The target is peptidoglycan-associated lipoprotein from Pseudomonadota: MRTIKALAAMAMMLVIAACSSNQQEQAAGASTTVTPGSVADFRQNVGDRVFFDTDMSNIREDGRQTLTRQAEWLKKYTNYQITIAGHCDERGTREYNLALGERRANAAKQYLVAQGIPAQRIQTISYGKERPDPVGSDEAAWARNRRAVTELQ

The starting design is a 69-residue minibinder: SPEELQDELERQATLLYARIMIRILQIMRANGLNGERGVRLFNRIKRRLIRIFDRIFRAIRRTVRRIFQ

Predicted complex (target, then binder):
């Protein structure tokens, strides 16, 4: 009787300790508490995307800052293959936006290559306007859709 | 309307292009085509697919125009 209660109490304490470890990981979902070199680290602490002005594929100053941080991170963590996906807002023809998305992805690639990332680590694709994030037909949504997203594999 | 039909057909063509490109990249990476030869091959495939889809977009426009003369 006493030994069964002691075993149950120890098992319960082990479960609580496991939950506490999981909660620490959950509570750490903001900013800088993820595992260094993980995809979550990249998304949260480096930034996975850069944004463009309407009809433009040049890298803005804020985009250069983000891509410089990406390059520094990618030099440290060399085990990832990189895909850069180009995106557009909903305006314009699909052919136009497919080409514009490709130009945006290539601009981001060329910046990373100029920062020392081997070109063979990076492939580009374009989704044109077909993958909105967010969906919307206002400037707030459009600005978020004019993007190049660095994806790690 | 003709504009709506054309828009939907072009949307589906663009999504098909993207799915094909992603699938090819996945297959190439699974087979170790990650080096400089892999980049050249993927870019060659992309150029060929872009030419094919340019013809598909033109065919869509011709077909919609013909239906709604």
């Amino acid at each position: 009787m006493r030994t069964i209660k002691a075993l149950a109490a120890m098992a319960m304490m082990l479960v609580i300790a496991a939950c506490s470890s999981n909660q620490q990981e959950q509570a750490a979902g903001a900013s800088t508490t993820v595992t260094p070199g993980s995809v979550a680290d990249f998304r949260q602490n480096v930034g996975d995307r850069v944004f463009f002005d309407t009809d433009m594929s040049n890298i803005r100053e804020d985009g250069r800052q983000t891509l410089t941080r990406q390059a520094e991170w990618l030099k440290k963590y060399t085990n990832y293959q990189i895909t850069i996906a180009g995106h557009c807002d909903e305006r314009g023809t699909r052919e136009y936006n497919l080409a514009l998305g490709e130009r945006r992805a290539n601009a981001a690639k060329q910046y990373l290559v100029a920062q020392g990332i081997p070109a063979q680590r990076i492939q580009t694709i374009s989704y044109g306007k077909e993958r909105p994030d967010p969906v919307g037909s206002d400037e707030a949504a459009w600005a978020r859709n004019r993007r190049a997203v660095t994806e790690l594999q | 309307s003709p504009e709506e039909l054309q828009d939907e057909l072009e949307r589906q063509a663009t999504l098909l292009y993207a799915r094909i490109m992603i699938r090819i990249l996945q297959i190439m990476r699974a087979n170790g085509l990650n080096g400089e030869r892999g980049v050249r091959l993927f870019n060659r495939i992309k150029r060929r697919l872009i030419r094919i889809f340019d013809r598909i977009f033109r065919a869509i426009r011709r077909t919609v125009r013909r239906i709604f003369q």

Two binder helices lie across a site that includes a target helix (Arg94, Glu95, Leu98, Glu102), neighboring strands (Thr83, Gln123 to Ile125) and a loop (Tyr127, Glu130). All structures and binding effects here are computed, with none measured experimentally. Each mutant is made from the parent, the best design so far, and residues belong to the binder unless assigned to the target.

## Asp7 to Trp

Mutating Asp7 to Trp is predicted to make binding far worse. In helix 1, Asp7 holds target Arg94 through a salt bridge and a backbone hydrogen bond. Replacing its charge with a bulky ring plausibly removes an anchor, although the mutant cannot be placed reliably on the target.

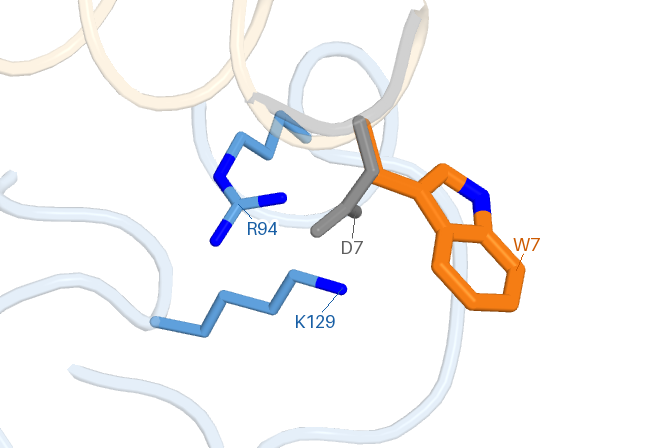
Asp7 (gray) to Trp (orange), overlaid on the parent's pose, with target Arg94 and Lys129 (blue). Here and below, any dashes link polar atoms that lie close in one sampled model; the description keeps to bonds found in a majority of the models.

## Arg11 to Met and Phe42 to Leu

With Arg11 changed to Met and Phe42 to Leu, the modelled interaction gets much weaker. Met11 still rests against target Arg94 and Glu130, but Leu42, in helix 2, loses the ring's contact with target Ile125. Arg29 and Lys46 also lose hydrogen bonds to the target's strands. Neither mutation can be blamed separately.

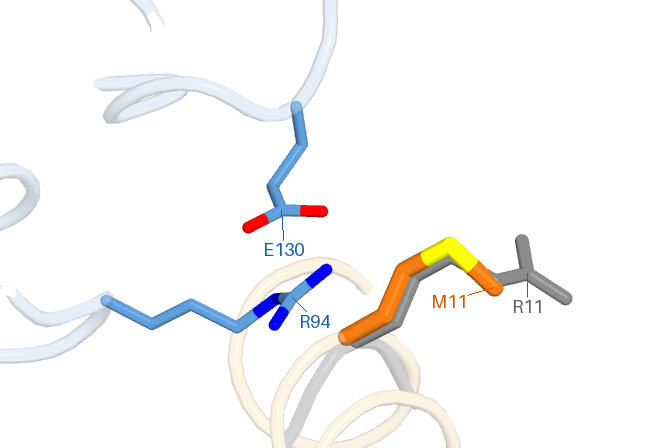
Arg11 to Met, with the parent overlaid on the new pose, near target Arg94 and Glu130.

## Lys46 to Tyr

The Lys46 to Tyr mutant is predicted to bind far worse. Lys46, in helix 2, forms a salt bridge with target Glu102 and hydrogen bonds to both backbone and side chain of target Thr124. A rigid, neutral ring probably cannot reproduce this network, but the mutant's position is too uncertain to inspect.

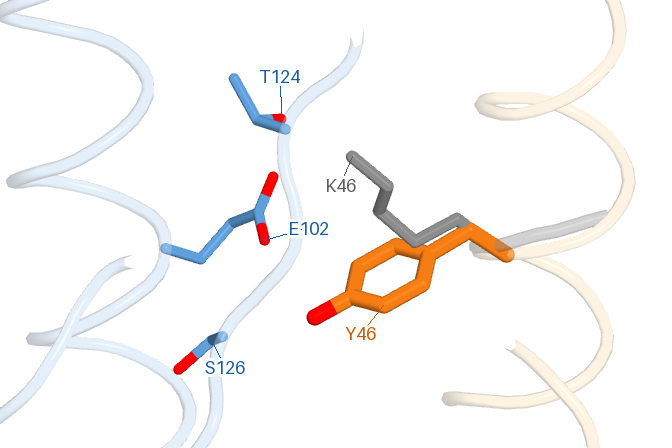
Lys46 to Tyr, overlaid on the parent's pose, with target Glu102, Thr124 and Ser126.

## Val39 to Ser

Changing Val39 to Ser strengthens the modelled interaction, and this mutant becomes the parent. Like valine, serine touches target Gln120 from helix 2, but it adds a hydrogen bond to target Gln123. A small hydroxyl side chain seems well suited to these polar neighbors. An unfavorable approach between Glu10 and target Glu95 also disappears.

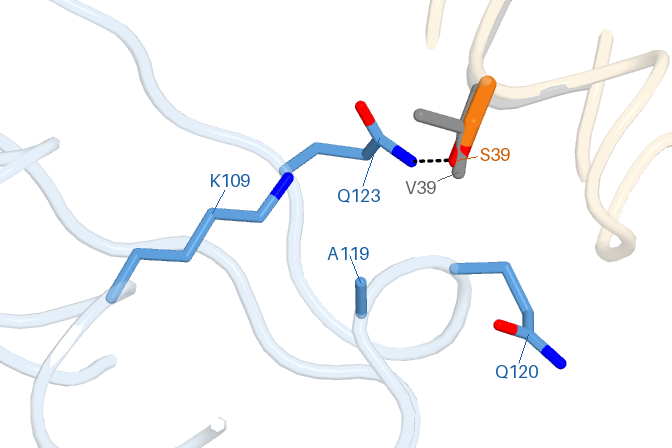
Val39 to Ser, beside target Gln120 and Gln123.

## Ser39 to Gln and Phe42 to Tyr

Taking Ser39 to Gln together with Phe42 to Tyr sharply weakens predicted binding. The longer Gln39 leaves target Gln120 and Gln123 for target Ala119, bonding to its backbone. Tyr42 gains a hydrogen bond to the backbone of target Thr124, while Arg29 loses one to that of target Ile82. The new bonds apparently fail to repay the disruption, whichever mutation causes it.

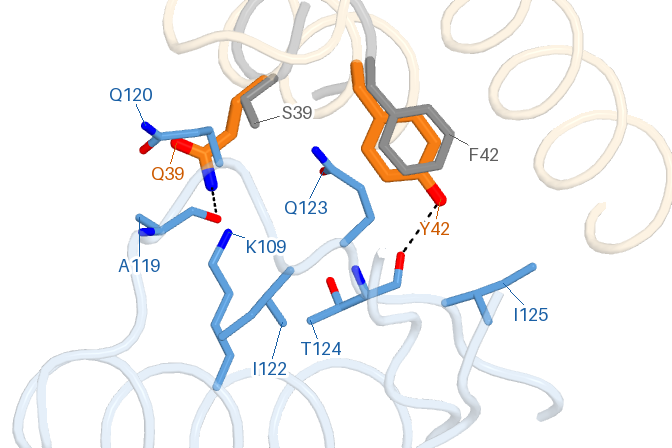
Ser39 to Gln and Phe42 to Tyr, with target Ala119, Gln120, Gln123 and Thr124.

## Phe42 to Leu

On its own, Phe42 to Leu makes this parent's modelled interaction much weaker. Both side chains touch target Gln123, so the local contacts do not explain the drop. The cost may be indirect: Ile22 loses contact with target Ile125, and Arg11 comes close to the like-charged target Arg94.

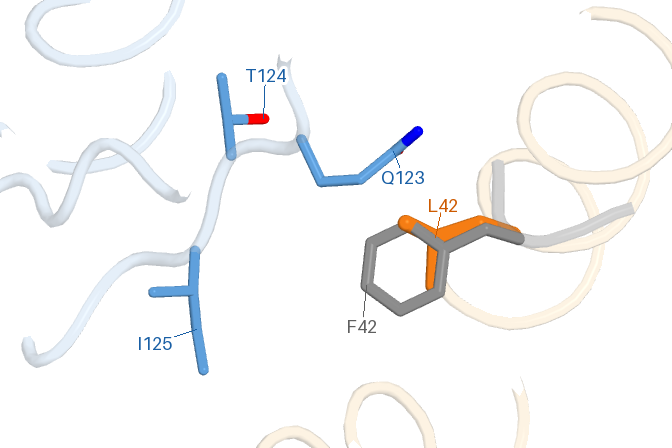
Phe42 to Leu, with target Gln123, Thr124 and Ile125.

## Lys46 to Gln

Predicted binding falls steeply when Lys46 is mutated to Gln. Glutamine hydrogen bonds to target Glu102 and the backbone of target Thr124, but loses the salt bridge and the bond to that threonine's side chain. Ser39 also releases target Gln123. Together with the tyrosine result, this suggests that hydrogen bonding cannot substitute for positive charge here.

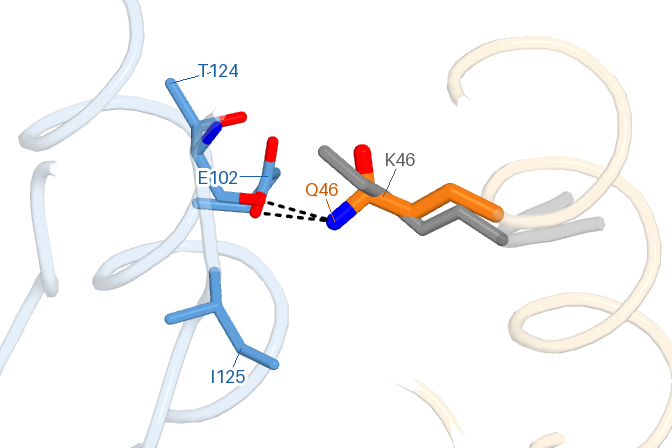
Lys46 to Gln, near target Glu102 and Thr124.

## Tyr17 to His and Leu25 to Glu

A mutant combining Tyr17 to His with Leu25 to Glu is predicted to bind much worse. In the parent's helix 1, Tyr17 lies against target Leu98 and Leu25 against target Gln123. More polar replacements may spoil this packing, but no dependable complex emerges, and their effects cannot be separated here.

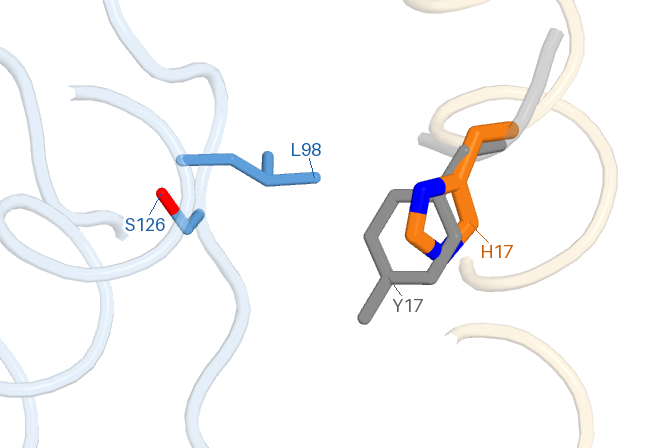
Tyr17 to His, overlaid on the parent's pose, with target Leu98 and Ser126.

## Arg11 to Gly and Ile22 to Arg

Pairing Arg11 to Gly with Ile22 to Arg improves predicted binding, and both are carried forward. Arg11 lay against target Arg94, whereas glycine only grazes it, possibly easing crowding or charge repulsion. Further along helix 1, Arg22 keeps isoleucine's contacts with target Ile125 and Tyr127, adding a hydrogen bond to that tyrosine and a salt bridge to target Glu151. Met21 also gains contact with target Ile125. Either mutation could supply the benefit.

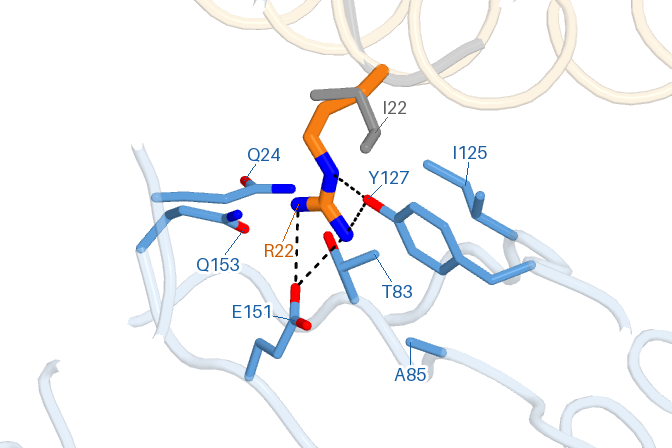
Ile22 to Arg, with the parent overlaid on the new pose, near target Ile125, Tyr127 and Glu151.

## Ile67 to Leu

Mutating Ile67 to Leu leaves the modelled interaction essentially unchanged, so the parent stays. Near the end of helix 2, neither of these similar side chains makes lasting contact with the target.

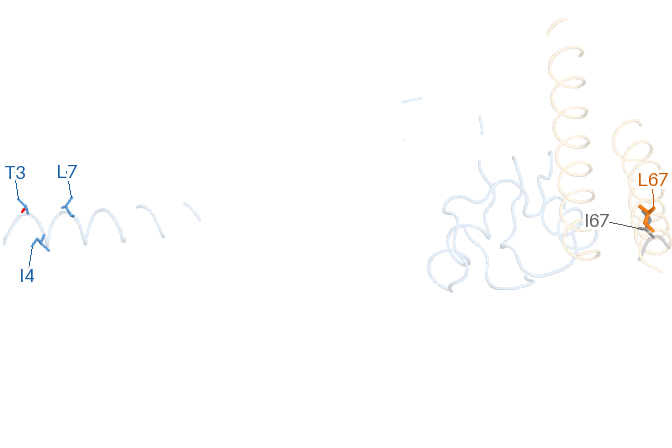
Ile67 to Leu, with target Thr3, Ile4 and Leu7.

## Phe57 to Tyr

The Phe57 to Tyr mutant is predicted to bind better and becomes the parent. Both rings lie against target Arg94 and Glu95 from helix 2. A hydroxyl may suit these charged surroundings, but no new contact accounts for the gain.

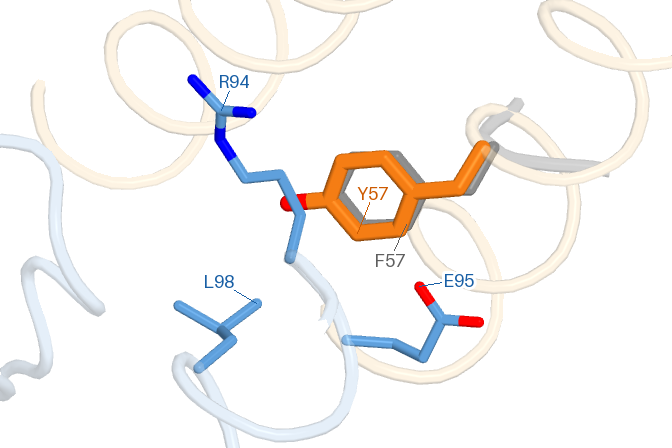
Phe57 to Tyr, beside target Arg94, Glu95 and Leu98.

## Gly11 to Ile and Arg22 to Leu

Changing Gly11 to Ile and Arg22 to Leu greatly weakens the modelled interaction. Ile11 brings a branched hydrocarbon against the charged target Glu130. Leu22 still touches target Ile125 but loses arginine's links to target Tyr127 and Glu151. From this pair alone, either change could be responsible.

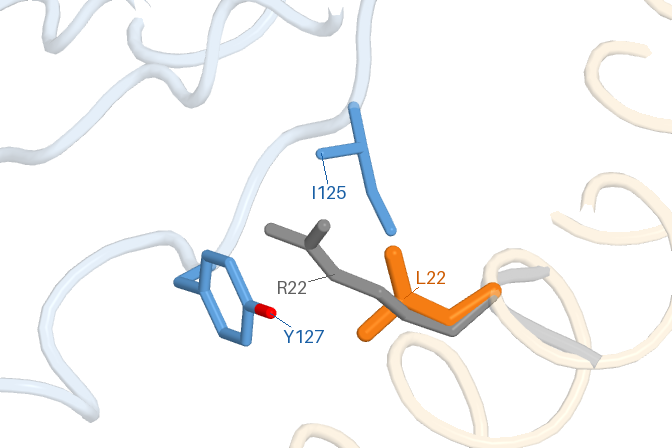
Arg22 to Leu, with the parent overlaid on the new pose, near target Ile125 and Tyr127.

## Tyr17 to His

Alone, Tyr17 to His is predicted to make binding far worse. Histidine still touches target Leu98, but packing is lost between Glu10 and target Arg94, Met21 and target Ile125, and Arg22 and target Tyr127. The larger tyrosine ring may help seat helix 1 as a whole.

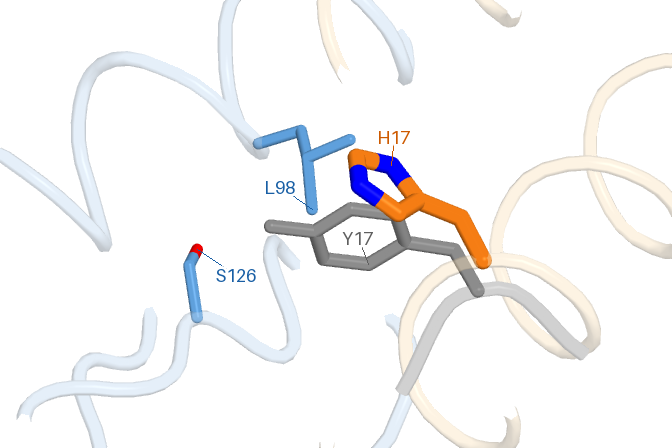
Tyr17 to His, with target Leu98 and Ser126.

## Arg22 to Leu

The single mutant Arg22 to Leu is predicted to bind about as well as the parent, which is retained. Leucine packs against target Ile125 and Tyr127 without the hydrogen bond or salt bridge, so those bonds appear dispensable. This implicates Ile11 in the earlier double mutant's loss, at least alongside Leu22.

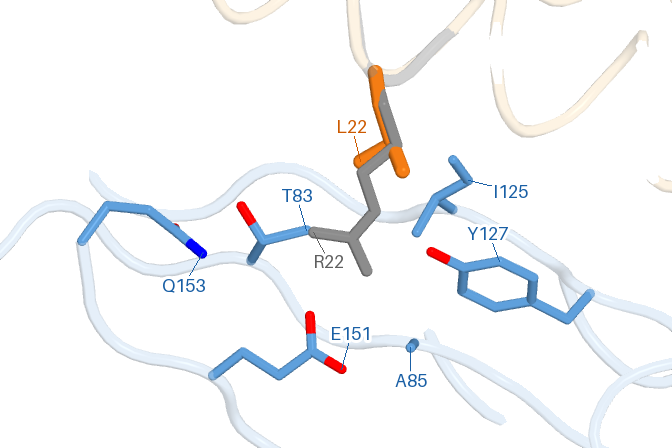
Arg22 to Leu, with target Ile125, Tyr127 and Glu151.

## Glu10 to Leu

Predicted binding holds roughly steady when Glu10 is mutated to Leu, and the change is not kept. Either side chain meets target Arg94 from helix 1, suggesting that the negative charge matters little. Tyr57 loses its contact with that arginine at no evident cost.

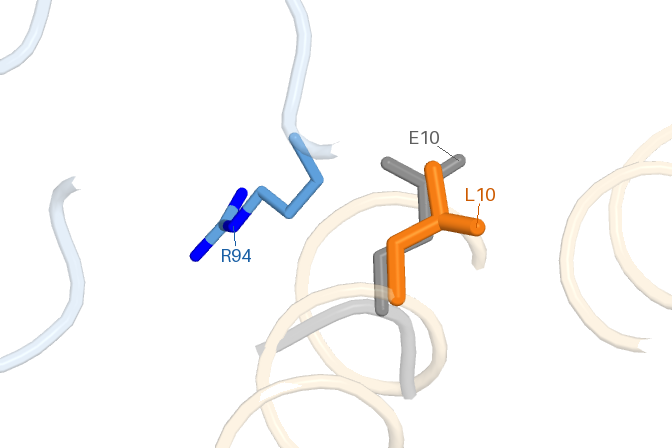
Glu10 to Leu, beside target Arg94.

## Phe42 to Leu in the current parent

In this parent, Phe42 to Leu leaves the modelled interaction about the same and is not adopted. Leucine no longer reliably reaches target Gln123 or Ile125. Leu25 and Arg29 gain hydrogen bonds to target Gln123, while Ser39 loses its own and Arg29 releases target Gln153. This rearrangement may compensate, so the mutation's cost appears to depend on the surrounding sequence.

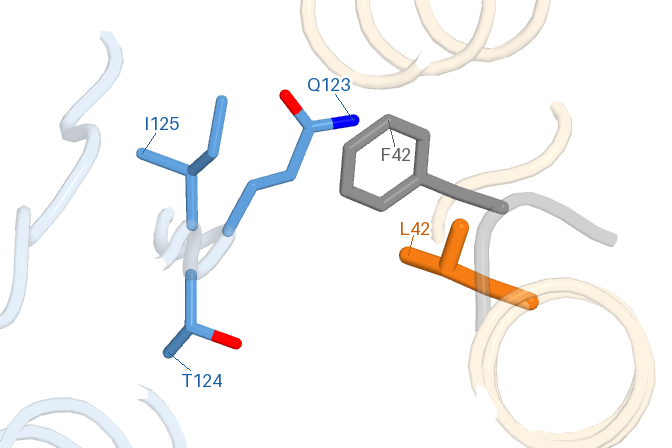
Phe42 to Leu, near target Gln123, Thr124 and Ile125.

## What the target wants

The best design carries Arg11 to Gly, Ile22 to Arg, Val39 to Ser and Phe57 to Tyr, and is predicted to bind far better than the start, with a confidently modelled interface: SPEELQDELEGQATLLYARIMRRILQIMRANGLNGERGSRLFNRIKRRLIRIFDRIYRAIRRTVRRIFQ

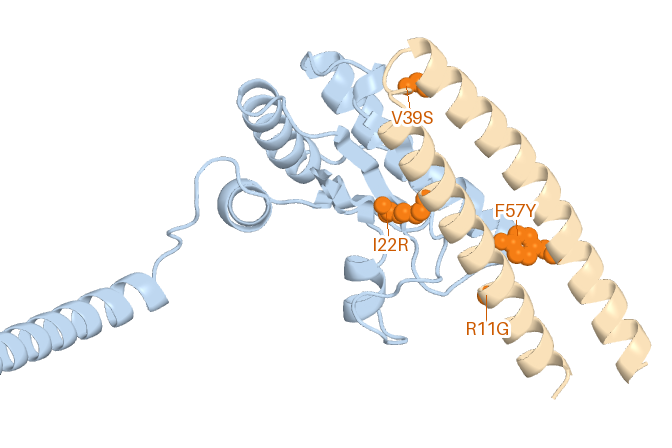
The final complex, with the target pale blue, the binder pale orange and side chains that differ from the start as orange spheres.

The predictions favor charged anchors around a packed center. Asp7 pairs with target Arg94 and Lys46 with target Glu102, while Tyr17 covers target Leu98. Position 22 suits a side chain that packs against target Ile125 and Tyr127, whether arginine or leucine. Small residues are preferred at 11 (glycine) and 39 (serine), and tyrosine is preferred over phenylalanine at 57. Arg29 bonds to the target's strands and Arg61 to target Glu95, though neither is tested by mutation.

The predictions argue against bulky neutral residues at 7 or 46, even a neutral polar one at 46, histidine at 17, and probably branched hydrophobic bulk at 11. Phenylalanine is the safer choice at 42, because leucine is tolerated in one parent and very costly in another.